Target, a YcfA family protein: MKKISPTDWKTQVRIFEKAGCTFIRQSGDHLIFHHPSAKRAVVIPRYDEVPVTIILNNMKTIGMTREDYLRQIHE

Starting antibody Fv: VH: QVQLVQSGAEVKKPGSSVKVSCKASGYTLTDHEMHWVRQAPGQGLEWIGVIDVKYNYRAYNQKFKGRATITADKSTSTAYMELSSLRSEDTAVYYCARGRDIYGEAGGDLDVWGQGTLVTVSS VL: QIQLTQSPSSLSASVGDRVTITCSASSSRKYMYWYQQKPGKAPKAWIYKTSNLDSGVPSRFSGSGSGTDYTLTISSLQPEDFATYYCQQSLNSRFTFGGGTKVEIK

Predicted structure:
Amino acid sequence: MKKISPTDWKTQVRIFEKAGCTFIRQSGDHLIFHHPSAKRAVVIPRYDEVPVTIILNNMKTIGMTREDYLRQIHE
Amino acid sequence: QVQLVQSGAEVKKPGSSVKVSCKASGYTLTDHEMHWVRQAPGQGLEWIGVIDVKYNYRAYNQKFKGRATITADKSTSTAYMELSSLRSEDTAVYYCARGRDIYGEAGGDLDVWGQGTLVTVSS
Amino acid sequence: QIQLTQSPSSLSASVGDRVTITCSASSSRKYMYWYQQKPGKAPKAWIYKTSNLDSGVPSRFSGSGSGTDYTLTISSLQPEDFATYYCQQSLNSRFTFGGGTKVEIK
Repeated sequence: MKKISPTDWKTQVRIFEKAGCTFIRQSGDHLIFHHPSAKRAVVIPRYDEVPVTIILNNMKTIGMTREDYLRQIHE
Repeated sequence: QVQLVQSGAEVKKPGSSVKVSCKASGYTLTDHEMHWVRQAPGQGLEWIGVIDVKYNYRAYNQKFKGRATITADKSTSTAYMELSSLRSEDTAVYYCARGRDIYGEAGGDLDVWGQGTLVTVSS
Repeated sequence: QIQLTQSPSSLSASVGDRVTITCSASSSRKYMYWYQQKPGKAPKAWIYKTSNLDSGVPSRFSGSGSGTDYTLTISSLQPEDFATYYCQQSLNSRFTFGGGTKVEIK
């Protein structure tokens, strides 16, 4: 089974925008997104390596499953 | 044909400001980062900063804190770099350069460069 | 802040010589990028992601390295290779350039 690994911020934006997130604003080094199903913002730091903990938190925020995420990361 | 065309050479007095323009053609300005780099006569390349228009993101080299301002106008496909409080050591060729768009890769290099704008600061 | 140290700062070599330019980073990098600049001209992207030659770059050029140490090699120097070469790194969209290596044909 493939594991969720760090990616760059562009990969995270692509995945979460495809999942229905809409960009709101930048705050410092962080990109702030809205998702209609979420009660809190999705936050993607503009890093070359976005930590897995942030990826997992954002998946939880919008109700994205591990399988959905791994399907999107596929290329 | 991707092209970056910069405004013409300028002669400025110390303490004044300069605003260099960079007109992009052959691609959509919001699809690539735009960087500014300068080169003093006989010297190396020095990064000034970046704008990512799609995400309204800007970052600057700390050396230029408070003096450099990078902006863009989507309707004219033009990026700008303004440098204030000019000093003689700001005499340089100023380049705009487009960030390579490599999906899945943060960071990268500059695949297309403008022709450069000579800014001369003299009393 | 990531600092890049290029060595040598300049060199003079004969046509046909093997030339090696080094770039040392102050901390570990994933990739290194290289530019060629001829006098009076803007730099050109030359090598990206450490070892990939940009379009039109002759196969006598190669790039290698990992961690803090990177190299650009010209296997057989040609007259048109007279130029200054810069290494560059990117960290979270912020760039740093090496000081440059000027290559002169003897």

Binder residues are marked HC (heavy chain) or LC (light chain), and unmarked residues belong to the target. Numbering is sequential along each chain rather than by an antibody scheme. All structures and binding outcomes here are computed, not measured.

The site mixes charged and hydrophobic groups. Initially, HC Glu33 and HC Asp52 form salt bridges with Arg46, and HC Asp101 with Lys10. HC Tyr55 rests against Trp9, Phe23 and Leu31, while LC Asn92 hydrogen-bonds to Asp48.

Trial 1. What does HC Gly104Ala do to the starting design?

Prediction: The modelled interface deteriorates, and the mutation is dropped. The CDR-H3 glycine only grazes Asp8 and Thr11, yet with alanine the binder cannot be placed reliably. The loop may need glycine's flexibility or small size.

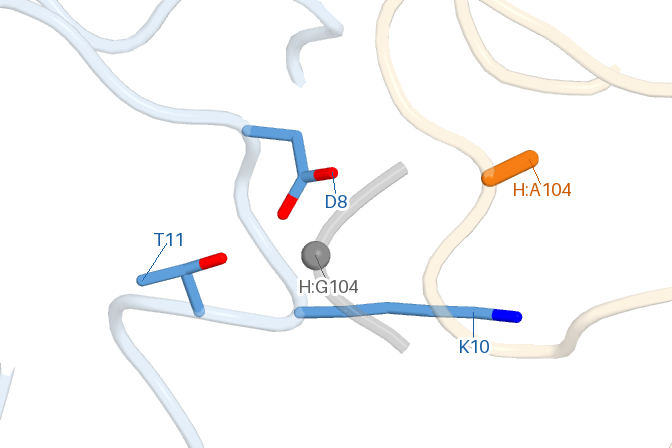
HC Gly104Ala near Asp8, Lys10 and Thr11, with the old side chain gray, the new one orange and target residues blue. In every panel, a dashed line is a polar contact in that particular model; a bond that most other predictions lack is treated as absent in the text.

Trial 2. How does HC Tyr103Gly/LC Leu91Tyr fare?

Prediction: Predicted affinity is higher, making this the current lead. LC Tyr91 lies against Asp8 and Asp48 and hydrogen-bonds to the Asp48 backbone, where leucine made little contact. HC Gly103 brushes Lys10 and Arg14, replacing an unengaged tyrosine. The binder also shifts: HC Glu33 and HC Asp52 trade Arg46 for Lys10, and HC Lys54 pairs with Glu17. Either mutation could be responsible.

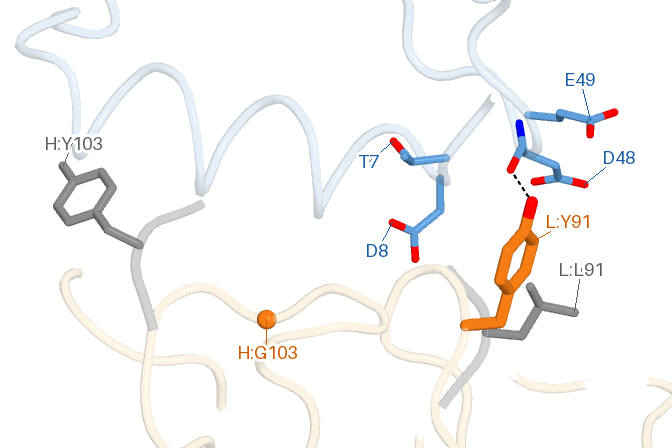
HC Tyr103Gly/LC Leu91Tyr, with Thr7, Asp8, Asp48 and Glu49.

Trial 3. What follows from HC Ile102Glu/LC Tyr91Lys?

Prediction: Predicted affinity is about level, so the current lead stays. HC Glu102 gives up isoleucine's contacts with Lys10, Val13 and Arg14, and LC Lys91 merely skims Asp48. HC Glu33 and HC Asp52 return to Arg46 as the binder moves, perhaps offsetting those losses.

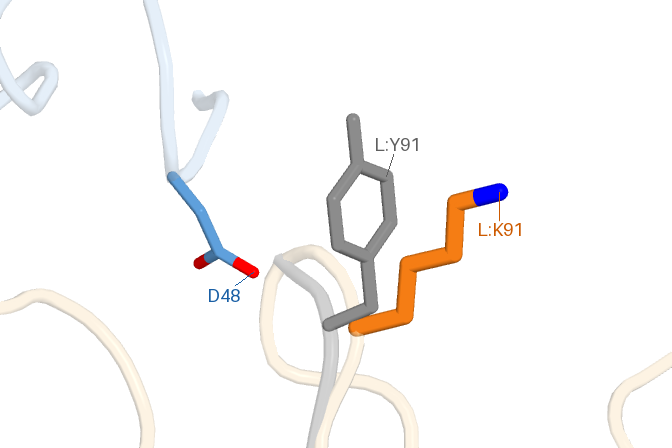
LC Tyr91Lys beside Asp48.

Trial 4. How does HC Ala106Trp/LC Lys30Thr compare with the current lead?

Prediction: It is a predicted loss and is discarded. Tryptophan presses against Asp8 and Asp48, whereas alanine touched the target only lightly. LC Thr30 exchanges a hydrogen bond to the Pro6 backbone for one to Glu49. Salt bridges rearrange as in trial 3, so that shift alone does not explain the loss.

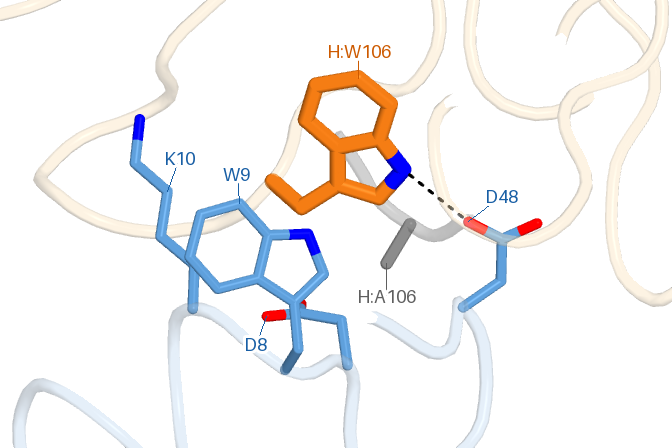
HC Ala106Trp with Asp8, Trp9, Lys10 and Asp48.

Trial 5. What about HC Ala106Asn/LC Ser93Arg?

Prediction: Predicted affinity is lower, and neither mutation is kept. LC Arg93 gains a salt bridge to Asp8 that serine could not make, while HC Asn106 finds no stable partner. HC Asp101 and HC Ile102 both let go of Arg14, and the latter of Val13, which may outweigh the new bridge.

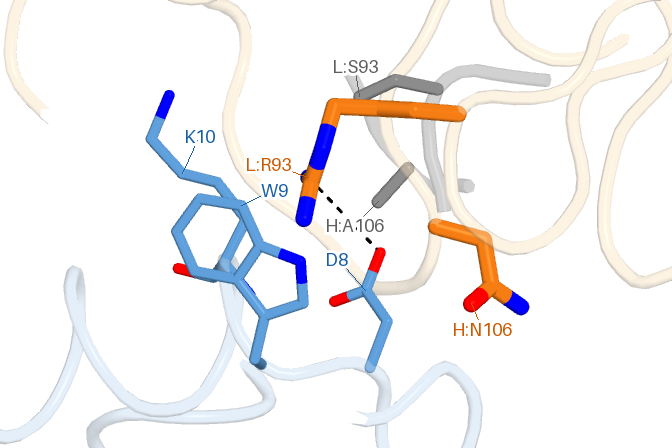
HC Ala106Asn/LC Ser93Arg with Asp8, Trp9 and Lys10.

Trial 6. What is the effect of HC Asp52Pro/HC Ala106Lys?

Prediction: A large predicted loss rules the pair out, and no dependable binding geometry emerges. Proline removes the acid that paired with Lys10 and may distort CDR-H2. Lysine adds positive charge where alanine approached Arg14. Either could be costly.

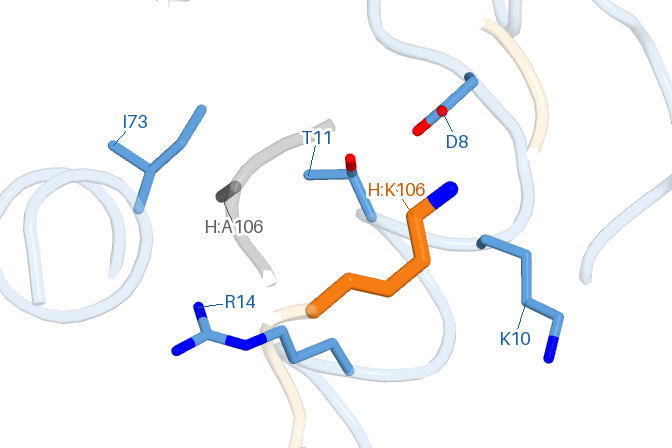
HC Ala106Lys with Asp8, Lys10, Thr11, Arg14 and Ile73.

Trial 7. What does HC Tyr57Phe do?

Prediction: The modelled interface is about as good as before, and the current lead stands. The ring still meets Trp9 and now also Lys10, suggesting that its hydroxyl is dispensable. Elsewhere, LC Asn92 loses hydrogen bonds to the backbones of Trp9 and Asp48.

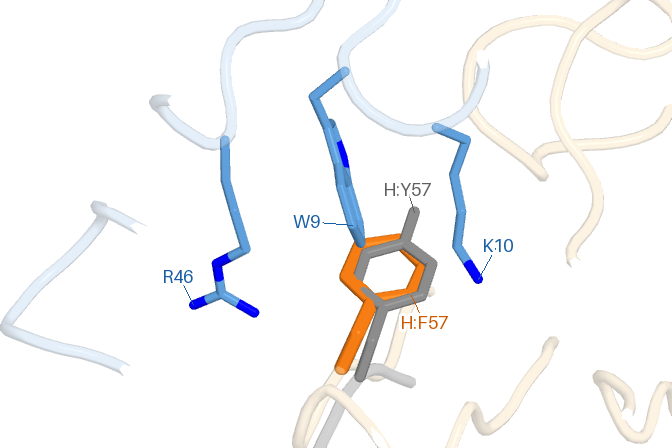
HC Tyr57Phe with Trp9, Lys10 and Arg46.

Trial 8. How does HC Tyr57Phe/LC Tyr91Lys fare?

Prediction: The modelled interface improves, and both mutations carry forward. HC Phe57 leaves Trp9 for a glancing contact with Arg46, and LC Lys91 loses tyrosine's hold on Asp8 and Asp48. However, HC Tyr55 settles against Trp9, and LC Lys49 no longer sits close to the like-charged Arg14. Since HC Tyr57Phe alone was neutral, lysine appears to help in this background, perhaps indirectly.

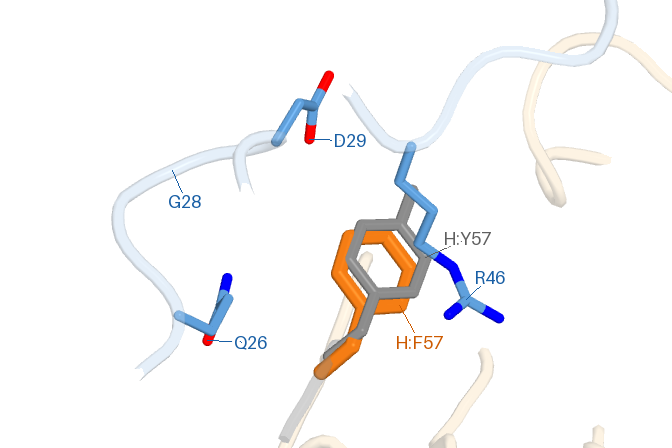
HC Tyr57Phe with Gln26, Gly28, Asp29 and Arg46.

Trial 9. What comes of HC Lys54Arg/HC Gly108Lys?

Prediction: A predicted gain makes this the current lead. Where glycine had no lasting contact, HC Lys108 forms salt bridges with Asp8 and Asp48, two acidic loop residues suited to a long, positive side chain. HC Arg54 just grazes Phe23, as lysine did. The bridges are a plausible cause, though the mutations are not tested separately.

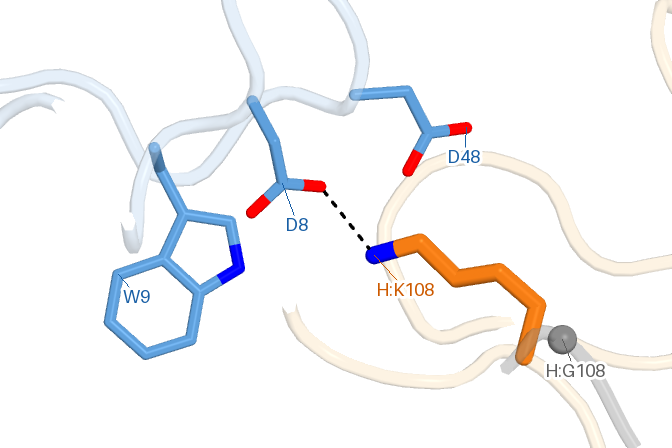
HC Gly108Lys with Asp8, Trp9 and Asp48.

Trial 10. What happens with HC Lys108Leu/LC Lys91Tyr?

Prediction: The modelled interface deteriorates, so both lysines stay. Leucine cannot maintain the bridges to Asp8 and Asp48, and LC Tyr91, like the lysine it replaces, only brushes Asp48. HC Glu105 also ends up near Asp8, suggesting repulsion that is no longer balanced.

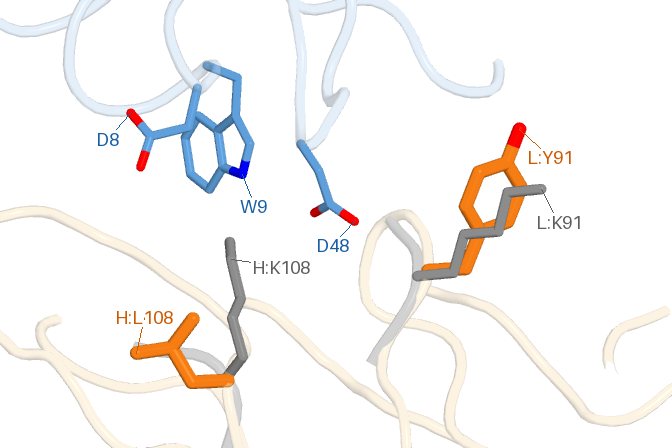
HC Lys108Leu/LC Lys91Tyr with Asp8, Trp9 and Asp48.

Trial 11. How does the charge reversal HC Lys108Asp play out?

Prediction: Predicted affinity is much lower, and lysine is retained. Aspartate abandons Asp8 and Asp48 for Lys10, which loses its bridge to HC Asp101. New contacts elsewhere with Glu17 and Gln26 do not make up the difference. This single mutation suggests that the acidic patch prefers a positive partner.

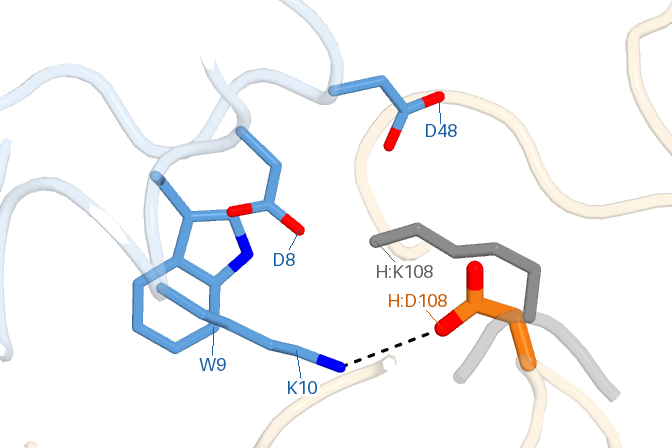
HC Lys108Asp with Asp8, Trp9, Lys10 and Asp48.

Trial 12. What does HC Glu105Asp/HC Ala106Ile do?

Prediction: Predicted affinity hardly moves, and the current lead is unchanged. Both positions lose faint contacts around Asp8 and Lys10, which presumably contributed little. HC Asp101 swaps its salt bridge with Lys10 for a backbone hydrogen bond.

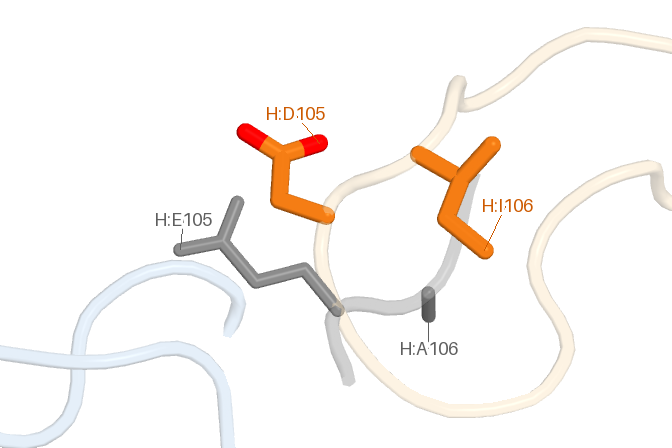
HC Glu105Asp/HC Ala106Ile, with no target residue near enough to draw.

Trial 13. What results from HC Phe57Glu/HC Lys108Tyr?

Prediction: The modelled interface deteriorates sharply, and the pair is rejected. The binder has no reliable placement. Glutamate removes the ring that lies against Arg46 in the current lead, and tyrosine removes the charge facing Asp8 and Asp48. Both losses may matter.

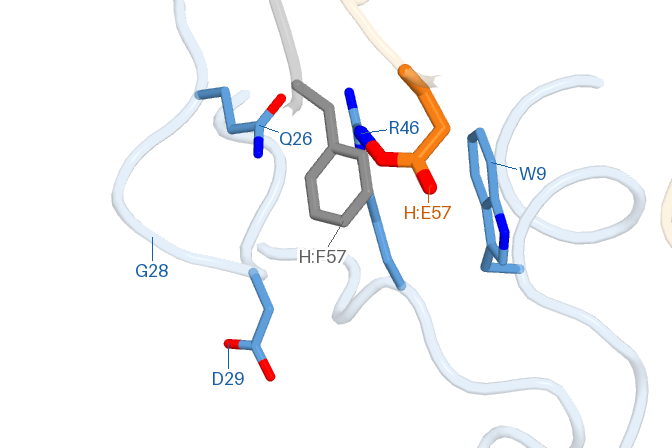
HC Phe57Glu with Trp9, Gln26, Asp29 and Arg46.

Trial 14. How does LC Lys91Arg compare?

Prediction: There is no clear predicted gain or loss, so lysine remains. Both side chains scarcely reach Asp48, consistent with one positive residue standing in for another.

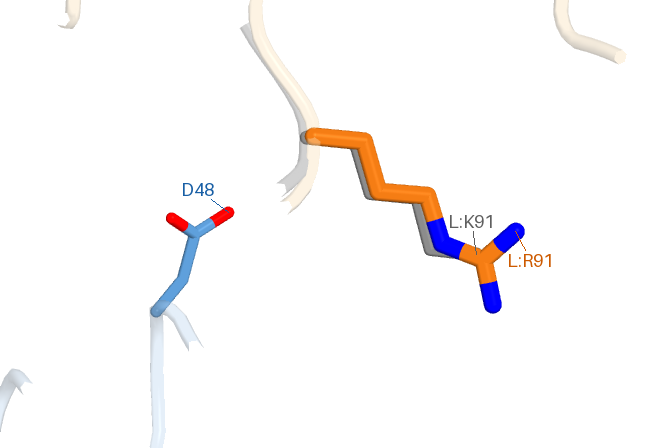
LC Lys91Arg beside Asp48.

Trial 15. What about LC Lys91Arg/LC Ser93Tyr?

Prediction: This is a predicted loss and is set aside. LC Arg91 still only skims Asp48 and was neutral alone, which implicates tyrosine. That ring contacts and hydrogen-bonds to Trp9 but forfeits serine's hydrogen bond to Arg46. HC Glu33 and HC Asp52, paired with Arg46 again in the current lead, also lose it. Bulk here probably disrupts that network.

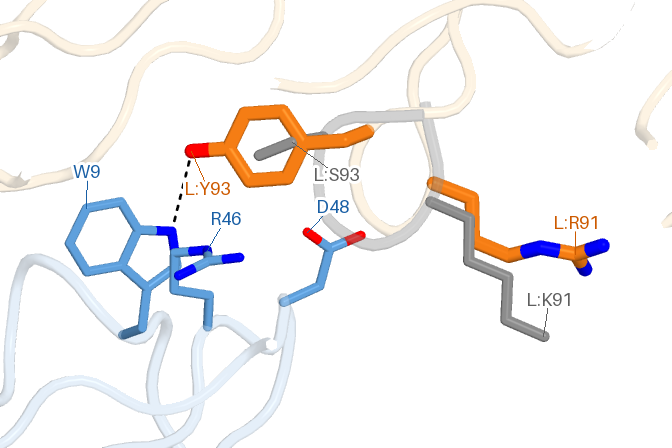
LC Lys91Arg/LC Ser93Tyr with Trp9, Arg46 and Asp48.

Trial 16. What is the effect of HC Asp52Val/LC Asn92Leu?

Prediction: Predicted affinity is far lower, and the current lead holds. No trustworthy model of the complex results. Valine cannot reproduce the salt bridge to Arg46, and leucine lacks the amide that bonded to the Asp48 backbone beside Tyr47. Their shares of the loss cannot be separated.

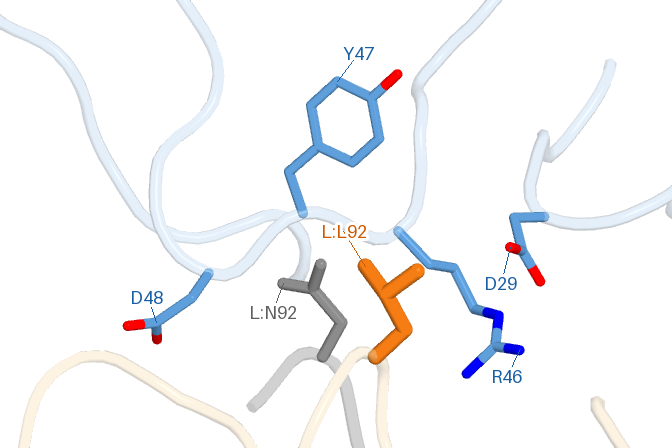
LC Asn92Leu with Asp29, Arg46, Tyr47 and Asp48.

Trial 17. What happens with HC Gly99Ile/HC Ala106Gln?

Prediction: The modelled interface improves, and both mutations join the current lead. HC position 99 has no persistent target contact before or after, and glutamine makes none in place of alanine's light touch on Asp8, Trp9 and Lys10. These contacts do not explain the gain, although a change in CDR-H3 shape might.

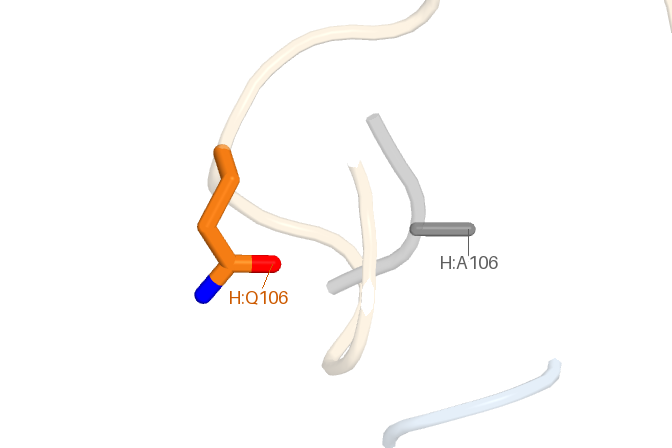
HC Ala106Gln, with no target residue near enough to draw.

Trial 18. What does HC Glu33Asp do?

Prediction: Predicted affinity is higher, and the mutation is kept. Both acids form a salt bridge from CDR-H1 to Arg46. Aspartate is one methylene shorter and may hold that partner with less flexibility or better geometry.

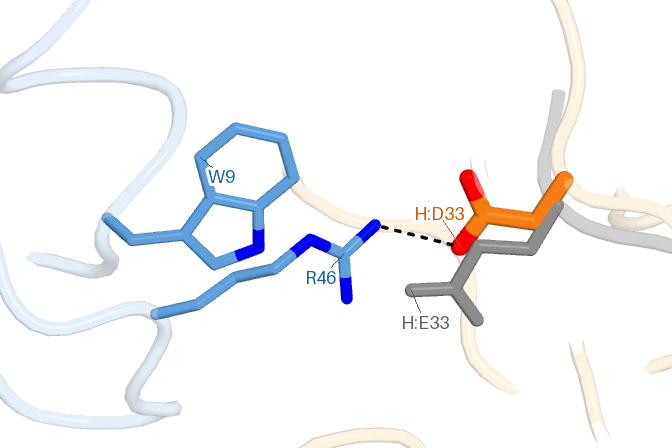
HC Glu33Asp with Trp9 and Arg46.

The best design overall: VH: QVQLVQSGAEVKKPGSSVKVSCKASGYTLTDHDMHWVRQAPGQGLEWIGVIDVRYNFRAYNQKFKGRATITADKSTSTAYMELSSLRSEDTAVYYCARIRDIGGEQGKDLDVWGQGTLVTVSS VL: QIQLTQSPSSLSASVGDRVTITCSASSSRKYMYWYQQKPGKAPKAWIYKTSNLDSGVPSRFSGSGSGTDYTLTISSLQPEDFATYYCQQSKNSRFTFGGGTKVEIK

It carries HC Glu33Asp/Lys54Arg/Tyr57Phe/Gly99Ile/Tyr103Gly/Ala106Gln/Gly108Lys and LC Leu91Lys, with a confidently modelled interface and a large predicted gain over the start. In this model, HC Gln106 does engage the target, hydrogen-bonding to Asp8, Trp9 and Arg46, while the earlier HC Lys108 bridges are not evident.

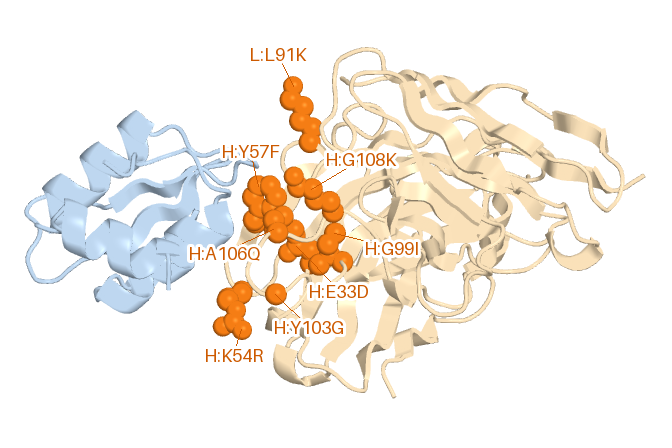
The final complex, with the target pale blue, the binder pale orange and mutated side chains as orange spheres.

The predictions favor surrounding Arg46 with short acids at HC 33 and HC 52, an aromatic ring at HC 57 and a small hydrogen-bonding residue at LC 93. HC Tyr55 covers the hydrophobic patch of Trp9, Val13, Phe23, Leu31 and Phe33 while hydrogen-bonding to Glu17. LC Asn92 holds Tyr47 and Asp48, and LC Arg94 pairs with Asp29. In CDR-H3, the favored residues are HC Gly104, HC Lys108 and, tested only alongside HC Ile99, HC Gln106.

The predictions disfavor an acid at HC 108 and bulk at LC 93. Paired mutations also caution against nonpolar replacements at HC 52 or LC 92, and against giving up the positive charge at HC 108.